# Shaping a nanobody interface on adenylate kinase

The target was adenylate kinase from Mycoplasmatota, an enzyme that transfers phosphate between adenine nucleotides. The site spanned several helices and loops, mixing hydrophobic patches with clusters of arginines.

Target sequence: MINLIFLGAPGVGKGTAANLLAQEIDAVHLSTGNLFRQEIASNSQLGLAIKQIVETGDYVSDDITNEVVFKKTFQLTKNKKSFILDGYPRTLNQSVYLSSLEQHGININFVILLIAPDDVILNRLSGRRTCPKCGRSYHIEFSPSKNGELCEKDNTKLIQRSDDSVDAIKTRLQIYKELTLPLVEYYKNNNKLVTIDSNQPVTDVIKNIRKVLDI

Starting nanobody: EVQLQASGGGFVQPGGSLRLSCAASGAILNPEGMGWFRQAPGKEREFVSAIYGRNGNRHYYADSVKGRFTISRDNSKNTVYLQMNSLRAEDTATYYCAWEDEDSSDGEYTYWGQGTQVTVSS

Backbone model:
């Protein structure tokens, strides 16, 4: 059983890599949004509280987010099921909370930091094209649609997302660095951080991760 | 089912002020970031401002608007604002609001409004 956290800037392919690795090692890929929706659908006391918060337009606190993560990771650990966290932790407080769960047998083995040069990230995101109907992503250079400017599935005209402009990407990178640096330092100081070059095809990224982690 | 409604645009003379509002209808789970973008005719859409963090304590501005524009949020009204002061002709554009949620990749805006027109001319 191996439990991982993925960290990475916009455009490094973090979600894709996490999903593919989860499939290859038979782990559960966890996102915070899916956890909230599952808890709401269960009609638990916690799910009802989340539903009320969302319906009033309030944000979900760290305490509630941590509780949802604990409930799910505890369930997976009892069932001897590995998991990969993506999008949590996002704060140092959440990272410290997650480390405290070791007392319940919930252990994070490695934190995978995917890295790429800023100019590579800029090229990846600025060249990204998305189908507004089905959400499939393409890249004008690296993975163009076989149908040209149209989606391969539904022939809808591909668009550049409005947040994939150069100015928006630079801001997203700035925000990521401010939010993520404390987490990187935390996990480095706890000897759990593994840095992986993501300036390569995702299949090679996965092979490298598995080689480094001996899995 | 989440829809964003941007409003508050109009005609204003150089040096004037406008306040844009962006109200969300429907629930947005734990929004990480909310932003304003603008697009002038014949130009690409560009970043204007963003507010990040669960308590709205991080504010970002494009260099061209820094010191003149202020972003804020009111969670009880599910609304984000852009106060625009000392407006210039180059601020003329359609202004679009955008919101993240927890299901987005880091730095991705999932929801977009239809925009509100701001025209600055003498």
């Amino acid at each position: 059983m191996i439990n991982l956290i993925f960290l990475g800037a916009p455009g490094v392919g973090k979600g894709t890599a996490a999903n593919l690795l989860a499939q290859e090692i038979d782990a559960v890929h966890l996102s915070t949004g899916n956890l909230f929706r599952q808890e709401i659908a269960s009609n638990s006391q916690l799910g009802l509280a989340i539903k009320q918060i969302v319906e009033t337009g309030d944000y979900v606190s760290d305490d509630i987010t941590n509780e949802v993560v604990f409930k799910k990771t505890f369930q997976l650990t009892k069932n001897k099921k590995s998991f990969i966290l993506d999008g949590y932790p996002r704060t140092l407080n959440q990272s410290v909370y997650l480390s405290s769960l070791e007392q319940h047998g919930i252990n994070i083995n490695f934190v995978i930091l995917l890295i790429a040069p800023d100019d590579v990230i800029l090229n990846r995101l600025s060249g990204r094209r998305t189908c507004p109907k089905c959400g499939r992503s393409y890249h004008i250079e690296f993975s163009p649609s076989k149908n040209g400017e149209l989606c391969e599935k539904d022939n809808t005209k591909l668009i550049q997302r409005s947040d994939d402009s150069v100015d928006a990407i630079k801001t997203r990178l700035q925000i990521y660095k401010e939010l993520t640096l404390p987490l990187v330092e935390y996990y480095k100081n706890n000897n759990k951080l593994v840095t992986i070059d993501s300036n390569q095809p995702v299949t090679d990224v996965i092979k490298n991760i598995r080689k480094v982690l001996d899995i | 089912e989440v829809q964003l409604q941007a409003s508050g645009g109009g005609f204003v003379q150089p040096g004037g002020s406008l306040r844009l509002s962006c109200a969300a209808s429907g629930a947005i789970l734990n929004p990480e970031g909310m932003g304003w973008f603008r697009q002038a005719p014949g130009k690409e859409r560009e970043f204007v401002s963003a507010i990040y963090g669960r308590n709205g304590n991080r504010h970002y501005y494009a260099d061209s608007v820094k010191g003149r524009f202020t972003i804020s949020r009111d969670n009880s009204k599910n609304t984000v604002y852009l106060q625009m002061n000392s407006l210039r002709a180059e601020d003329t554009a359609t202004y679009y609001c955008a919101w993240e949620d927890e299901d987005s990749s880091d730095g991705e805006y999932t929801y977009w409004g239809q925009g509100t027109q701001v025209t600055v001319s003498s």

Every structure and outcome here was a computer prediction, not a bench measurement. Numbering runs sequentially along each chain, without an antibody scheme. Swaps were always in the binder, and each mutant was compared with the parent sequence, meaning the best design up to that point.

## CDR3 and CDR2

The first mutant swapped Y to N at position 109, where the tyrosine lay against target D163 and hydrogen bonded to it through the backbone. Due to this swap, the predicted interaction was badly undermined. No reliable pose emerged, suggesting that a small amide could not replace the ring's support.

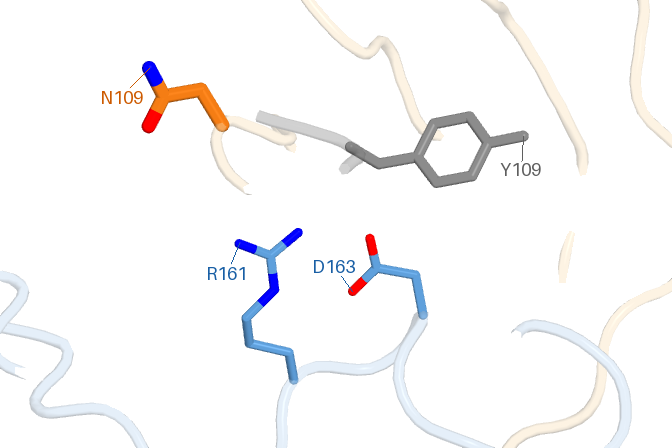
Y to N at position 109, overlaid on the parent pose, with the old side chain gray, the new one orange and target R161 and D163 blue. The close-ups each come from a single predicted structure, whose polar contacts are dashed; the description keeps to bonds found in a majority of the models.

Next came G to Y at position 107, where glycine offered only a backbone hydrogen bond to target R172. Here the swap raised predicted binding, and the mutant became the parent sequence. Tyrosine kept that bond and settled against target P10, I175, Y176 and L179, probably filling a largely hydrophobic space.

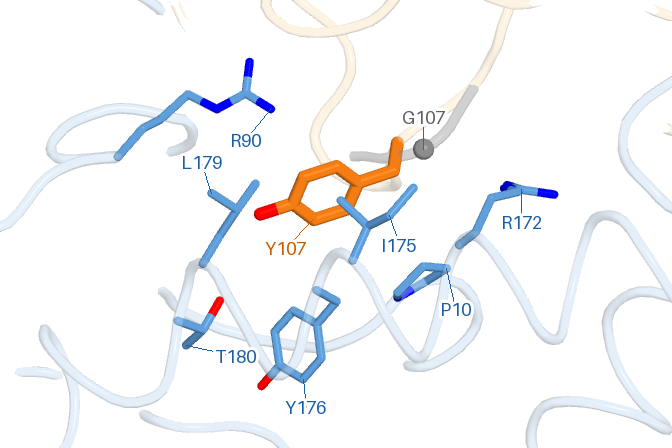
G to Y at position 107, with target P10, R172, I175, Y176 and L179.

Y to L at position 52 replaced a CDR2 ring resting on target I175. With leucine, the modelled complex seemed more loosely bound. It only grazed target I175 and L179, and binder Y60 lost its hydrogen bond to target E178. Hydrophobicity without the ring's reach was apparently insufficient.

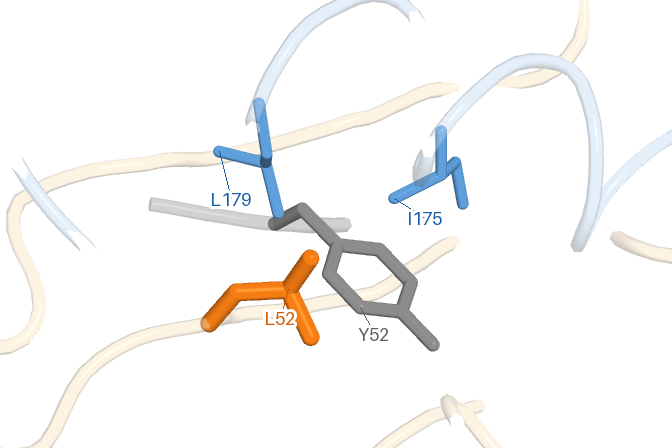
Y to L at position 52, with target I175 and L179.

One mutant combined I to T at position 28, R to F at 58 and Y to R at 107. The old residues respectively brushed target V54, leaned on L179 and filled the space beside I175 and Y176. The computed call: no real difference. Binder T28 stayed peripheral and F58 still met target L179, while binder R107 kept the backbone bond but lost the ring's packing and approached positively charged target R90. The other swaps may have compensated, but none was carried forward.

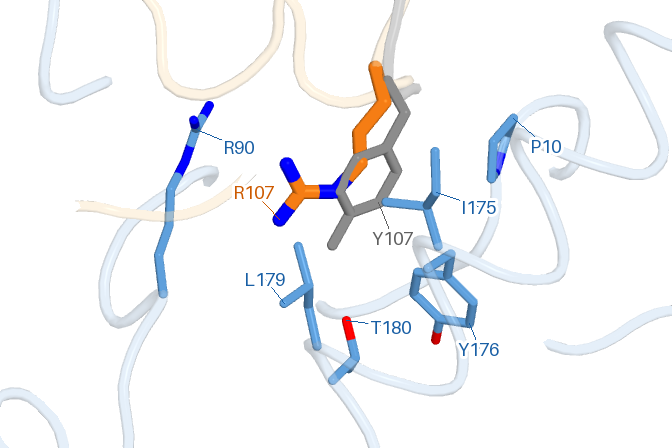
Y to R at position 107, with target R90, I175, Y176 and L179.

E to T at position 108 removed a glutamate that formed salt bridges with target R128 and R161. Versus the parent sequence, this mutant was predicted to bind about equally well. Threonine hydrogen bonded to target R172, perhaps offsetting the lost bridges. The parent sequence kept its glutamate.

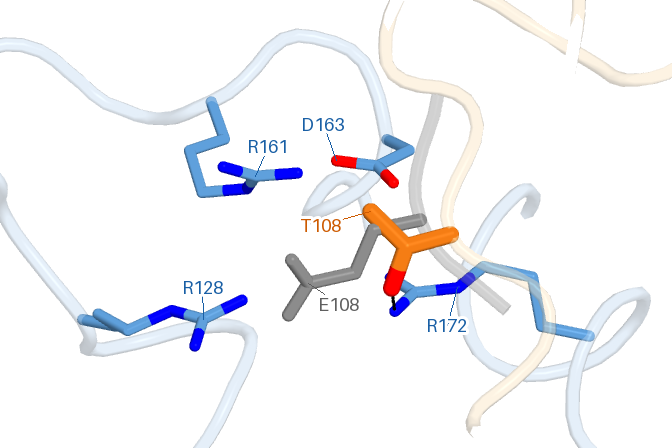
E to T at position 108, with target R128, R161 and R172.

Y to F at position 52 came with D to Y at 106 and Y to E at 109. On the target, the originals respectively touched I175, skimmed P10, K14 and R172, and held D163. The combination greatly weakened predicted binding, leaving no dependable pose. Glutamate beside acidic target D163 was a plausible cause, though not an isolated one.

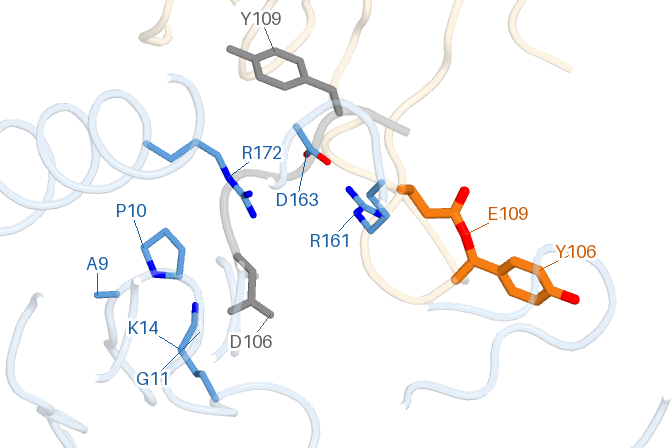
D to Y at position 106 and Y to E at 109, overlaid on the parent pose, with target P10, K14, D163 and R172.

Another mutant carried R to W at position 58, Y to E at 107 and E to Y at 108, replacing contacts with target L179, the I175 patch and the R128/R161 pair. Due to these swaps, the modelled interaction was severely undermined. The binder could not be placed confidently. Putting a charge against the hydrophobic patch may have contributed, as might the added bulk.

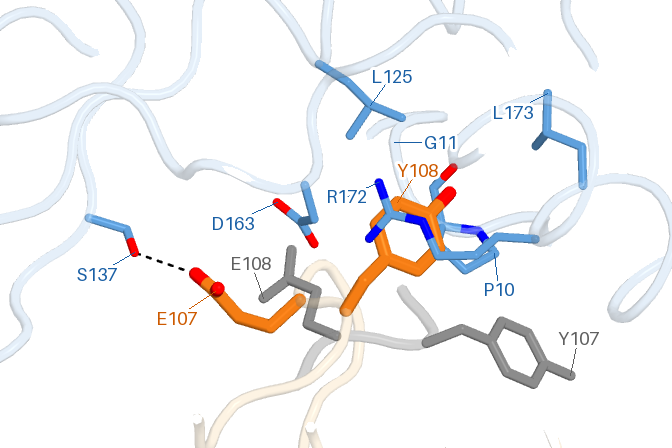
E to Y at position 108 and Y to E at 107, with target P10, D163 and R172.

## The edges of CDR1 and CDR3

P to V at position 31 changed a CDR1 proline lying against target Y59. Here the swap kept predicted binding steady and was not retained. Valine made only glancing contact with that tyrosine, so the proline's packing seemed dispensable.

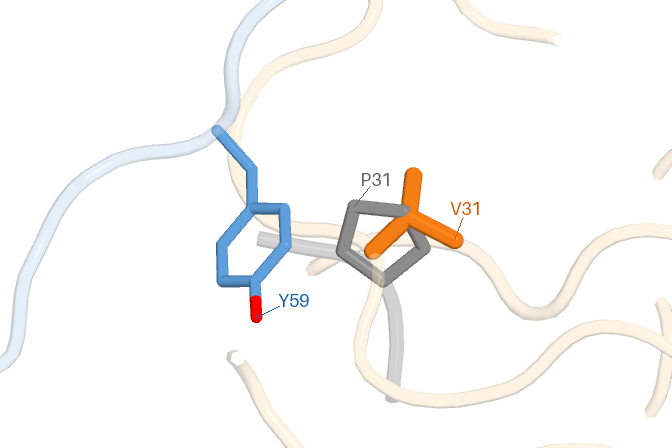
P to V at position 31, with target Y59.

D to I at position 106 replaced an aspartate in light contact with target P10, K14 and R172. With isoleucine, the modelled complex seemed just as tightly bound, and the parent sequence stood. The new side chain lay against target R90, suggesting that this position did not require a charge.

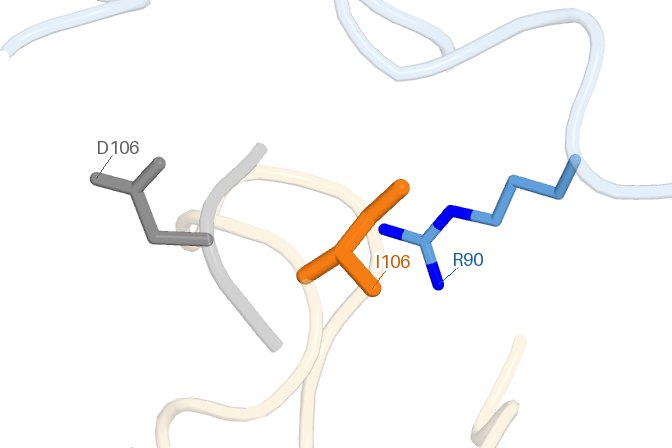
D to I at position 106, with the old binder overlaid on the new pose beside target R90.

G to H at position 26 added a side chain where glycine just reached target V54. The computed call: no difference, so glycine stayed. Histidine found no consistent partner, probably because it sat at the rim.

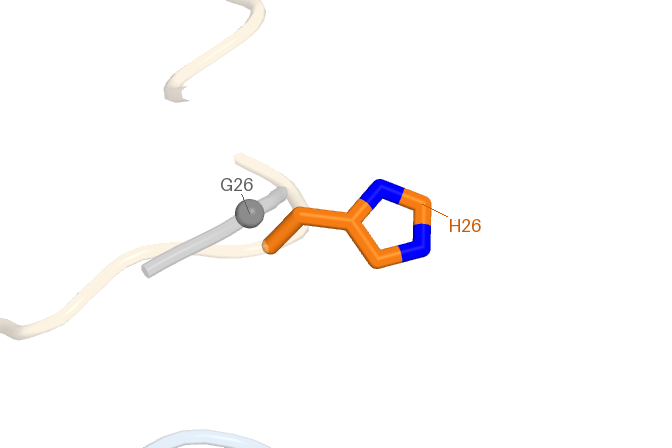
G to H at position 26, with no target residue near enough to draw.

## Packing and polar contacts across the loops

Y to F at positions 52 and 107 came with E to V at 108. Both tyrosines touched target I175, and the glutamate paired with target R128 and R161. Versus the parent sequence, this mutant was predicted to be much the weaker binder. Binder F52 held its contact, but F107 lost target I175 and the backbone bond to R172. Binder V108 made only faint contacts, and Y109 lost its backbone bond to target D163. CDR3 may have shifted, though no single swap could be blamed.

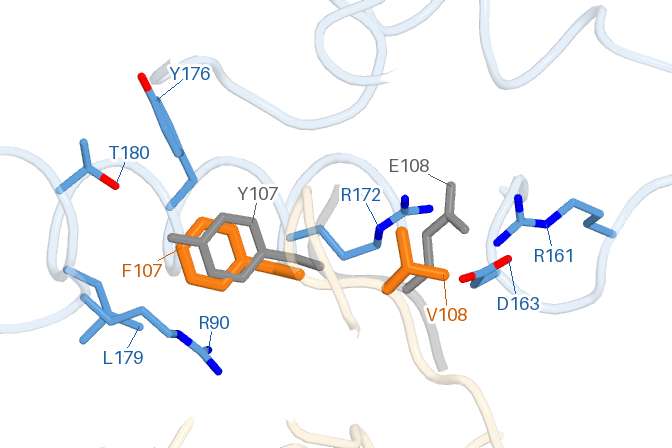
Y to F at position 107 and E to V at 108, with target R161, D163, R172 and Y176.

In CDR1, I to V at position 28, N to D at 30 and E to N at 32 changed residues that respectively grazed target V54 and rested on F36 and R90. The swaps left predicted binding essentially unchanged and were set aside. Binder V28 remained marginal, D30 kept its packing and added a backbone bond to target R90, and binder N32 scarcely reached that arginine. Small gains and losses may have cancelled.

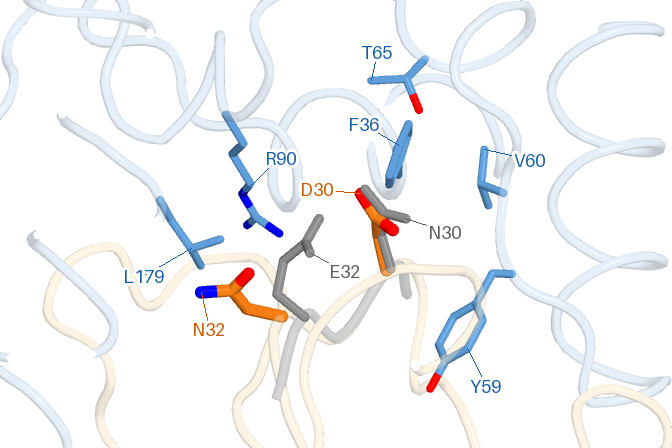
N to D at position 30 and E to N at 32, with target F36, R90 and L179.

In CDR3, S to E at position 105 accompanied Y to N at 107 and Y to S at 109. The serine had skimmed target G8, K14 and D86, while the rings covered the target's I175 patch and D163. Due to these swaps, the predicted interaction was heavily undermined. No trustworthy pose remained, plausibly because both rings had given way to small polar groups.

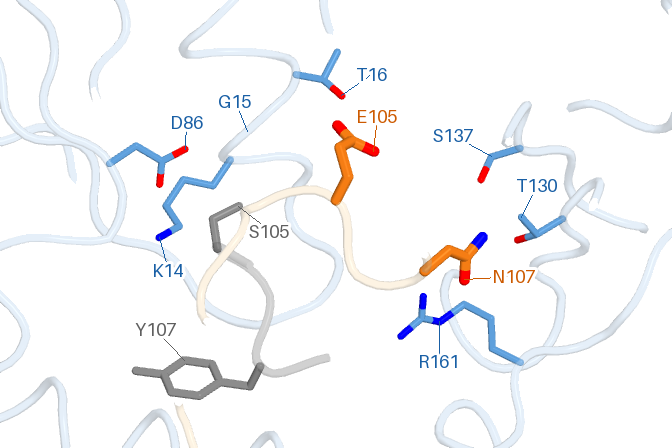
Y to N at position 107 and S to E at 105, overlaid on the parent pose, with target K14, D86 and R161.

L to F at position 29 was combined with P to T at 31 and E to L at 32. Leucine had touched target F36, R37 and V54, proline target Y59, and glutamate target R90. Here the swaps raised predicted binding, and all three entered the parent sequence. Binder F29 nestled among target F36, I40, I50 and V54, binder T31 had no lasting contact, and L32 lay along target R90. Fuller coverage of the hydrophobic patch was a likely explanation, but phenylalanine was never tested alone.

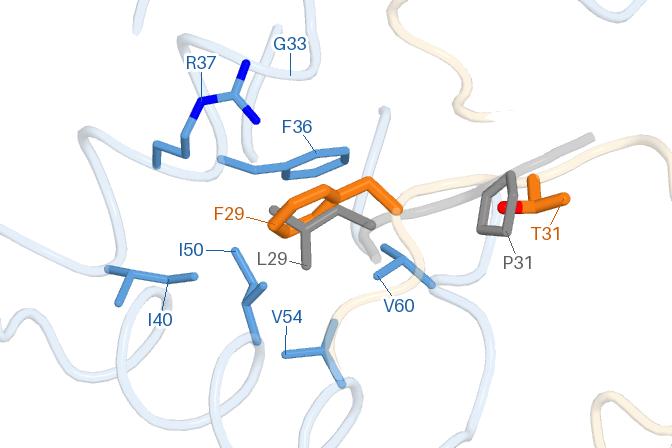
L to F at position 29 and P to T at 31, with target F36, I40, I50 and V54.

D to A at position 103 trimmed an aspartate that formed a salt bridge with target R37 and sat against target G33, hydrogen bonding to its backbone. With alanine, the modelled complex seemed far more loosely bound. Only a slight touch on target G33 survived, implying that the carboxylate had anchored CDR3 to this helix.

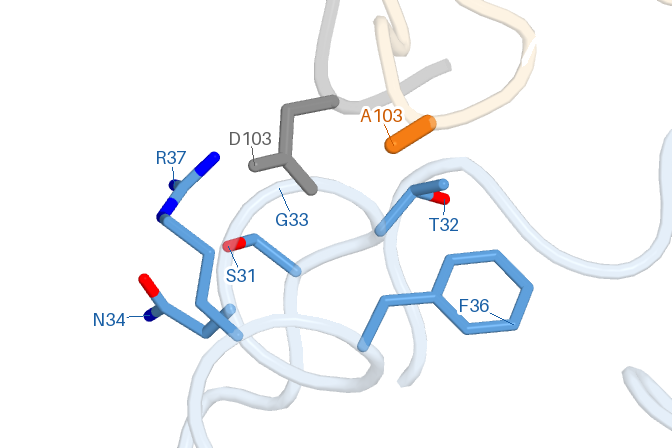
D to A at position 103, with target G33, N34 and R37.

G to W at position 26, I to F at 28 and Y to H at 107 were tried together. The first two originals brushed target V54, the isoleucine also reaching V60. The tyrosine now lay against target R172, I175 and Y176, keeping its backbone bond and hydrogen bonding to target T180. The computed call: much worse. Histidine lacked the T180 bond, and binder F28 stayed marginal. Binder W26 met target V54, while binder F29 lost target I40 and V54, so crowding in CDR1 may also have mattered.

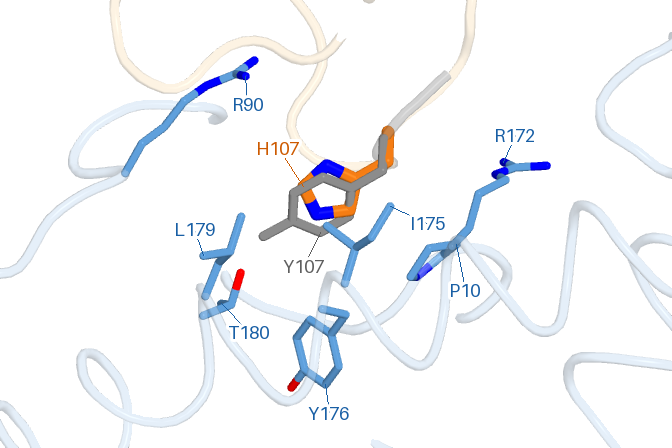
Y to H at position 107, with target R172, I175, Y176 and T180.

## The whole interface

The best design carried L to F at position 29, P to T at 31, E to L at 32 and G to Y at 107. It was predicted to bind far better than the starting nanobody, with moderate confidence in the interface.

Final sequence: EVQLQASGGGFVQPGGSLRLSCAASGAIFNTLGMGWFRQAPGKEREFVSAIYGRNGNRHYYADSVKGRFTISRDNSKNTVYLQMNSLRAEDTATYYCAWEDEDSSDYEYTYWGQGTQVTVSS

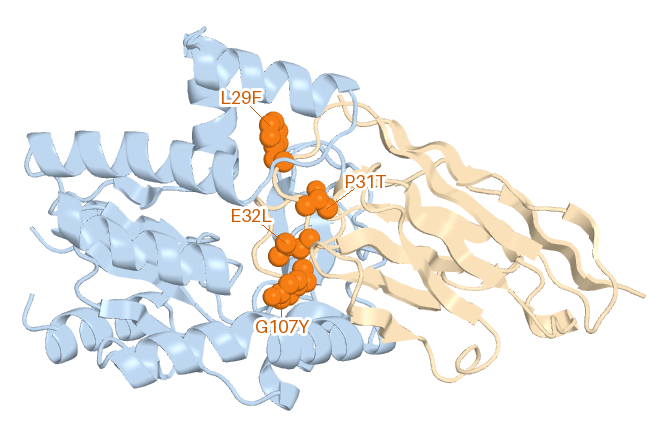
The final complex, with the target pale blue, the binder pale orange and side chains differing from the start as orange spheres.

The predictions favored tyrosines at binder positions 52 and 107 against the target helix bearing I175, and another at 109 against target D163. They also favored aspartate at 103 facing target R37 and, as part of a combined change, phenylalanine at 29 on the target's F36 patch. Not every salt bridge was essential, since binder position 108 accepted threonine. Positions 26, 31 and 106 also tolerated their single swaps.

The clearest things to avoid were trading the rings at binder positions 52 or 109 for smaller side chains and removing the carboxylate at 103. Replacing binder Y107 also looked risky, although it was only tried in combinations, and the one containing arginine held level.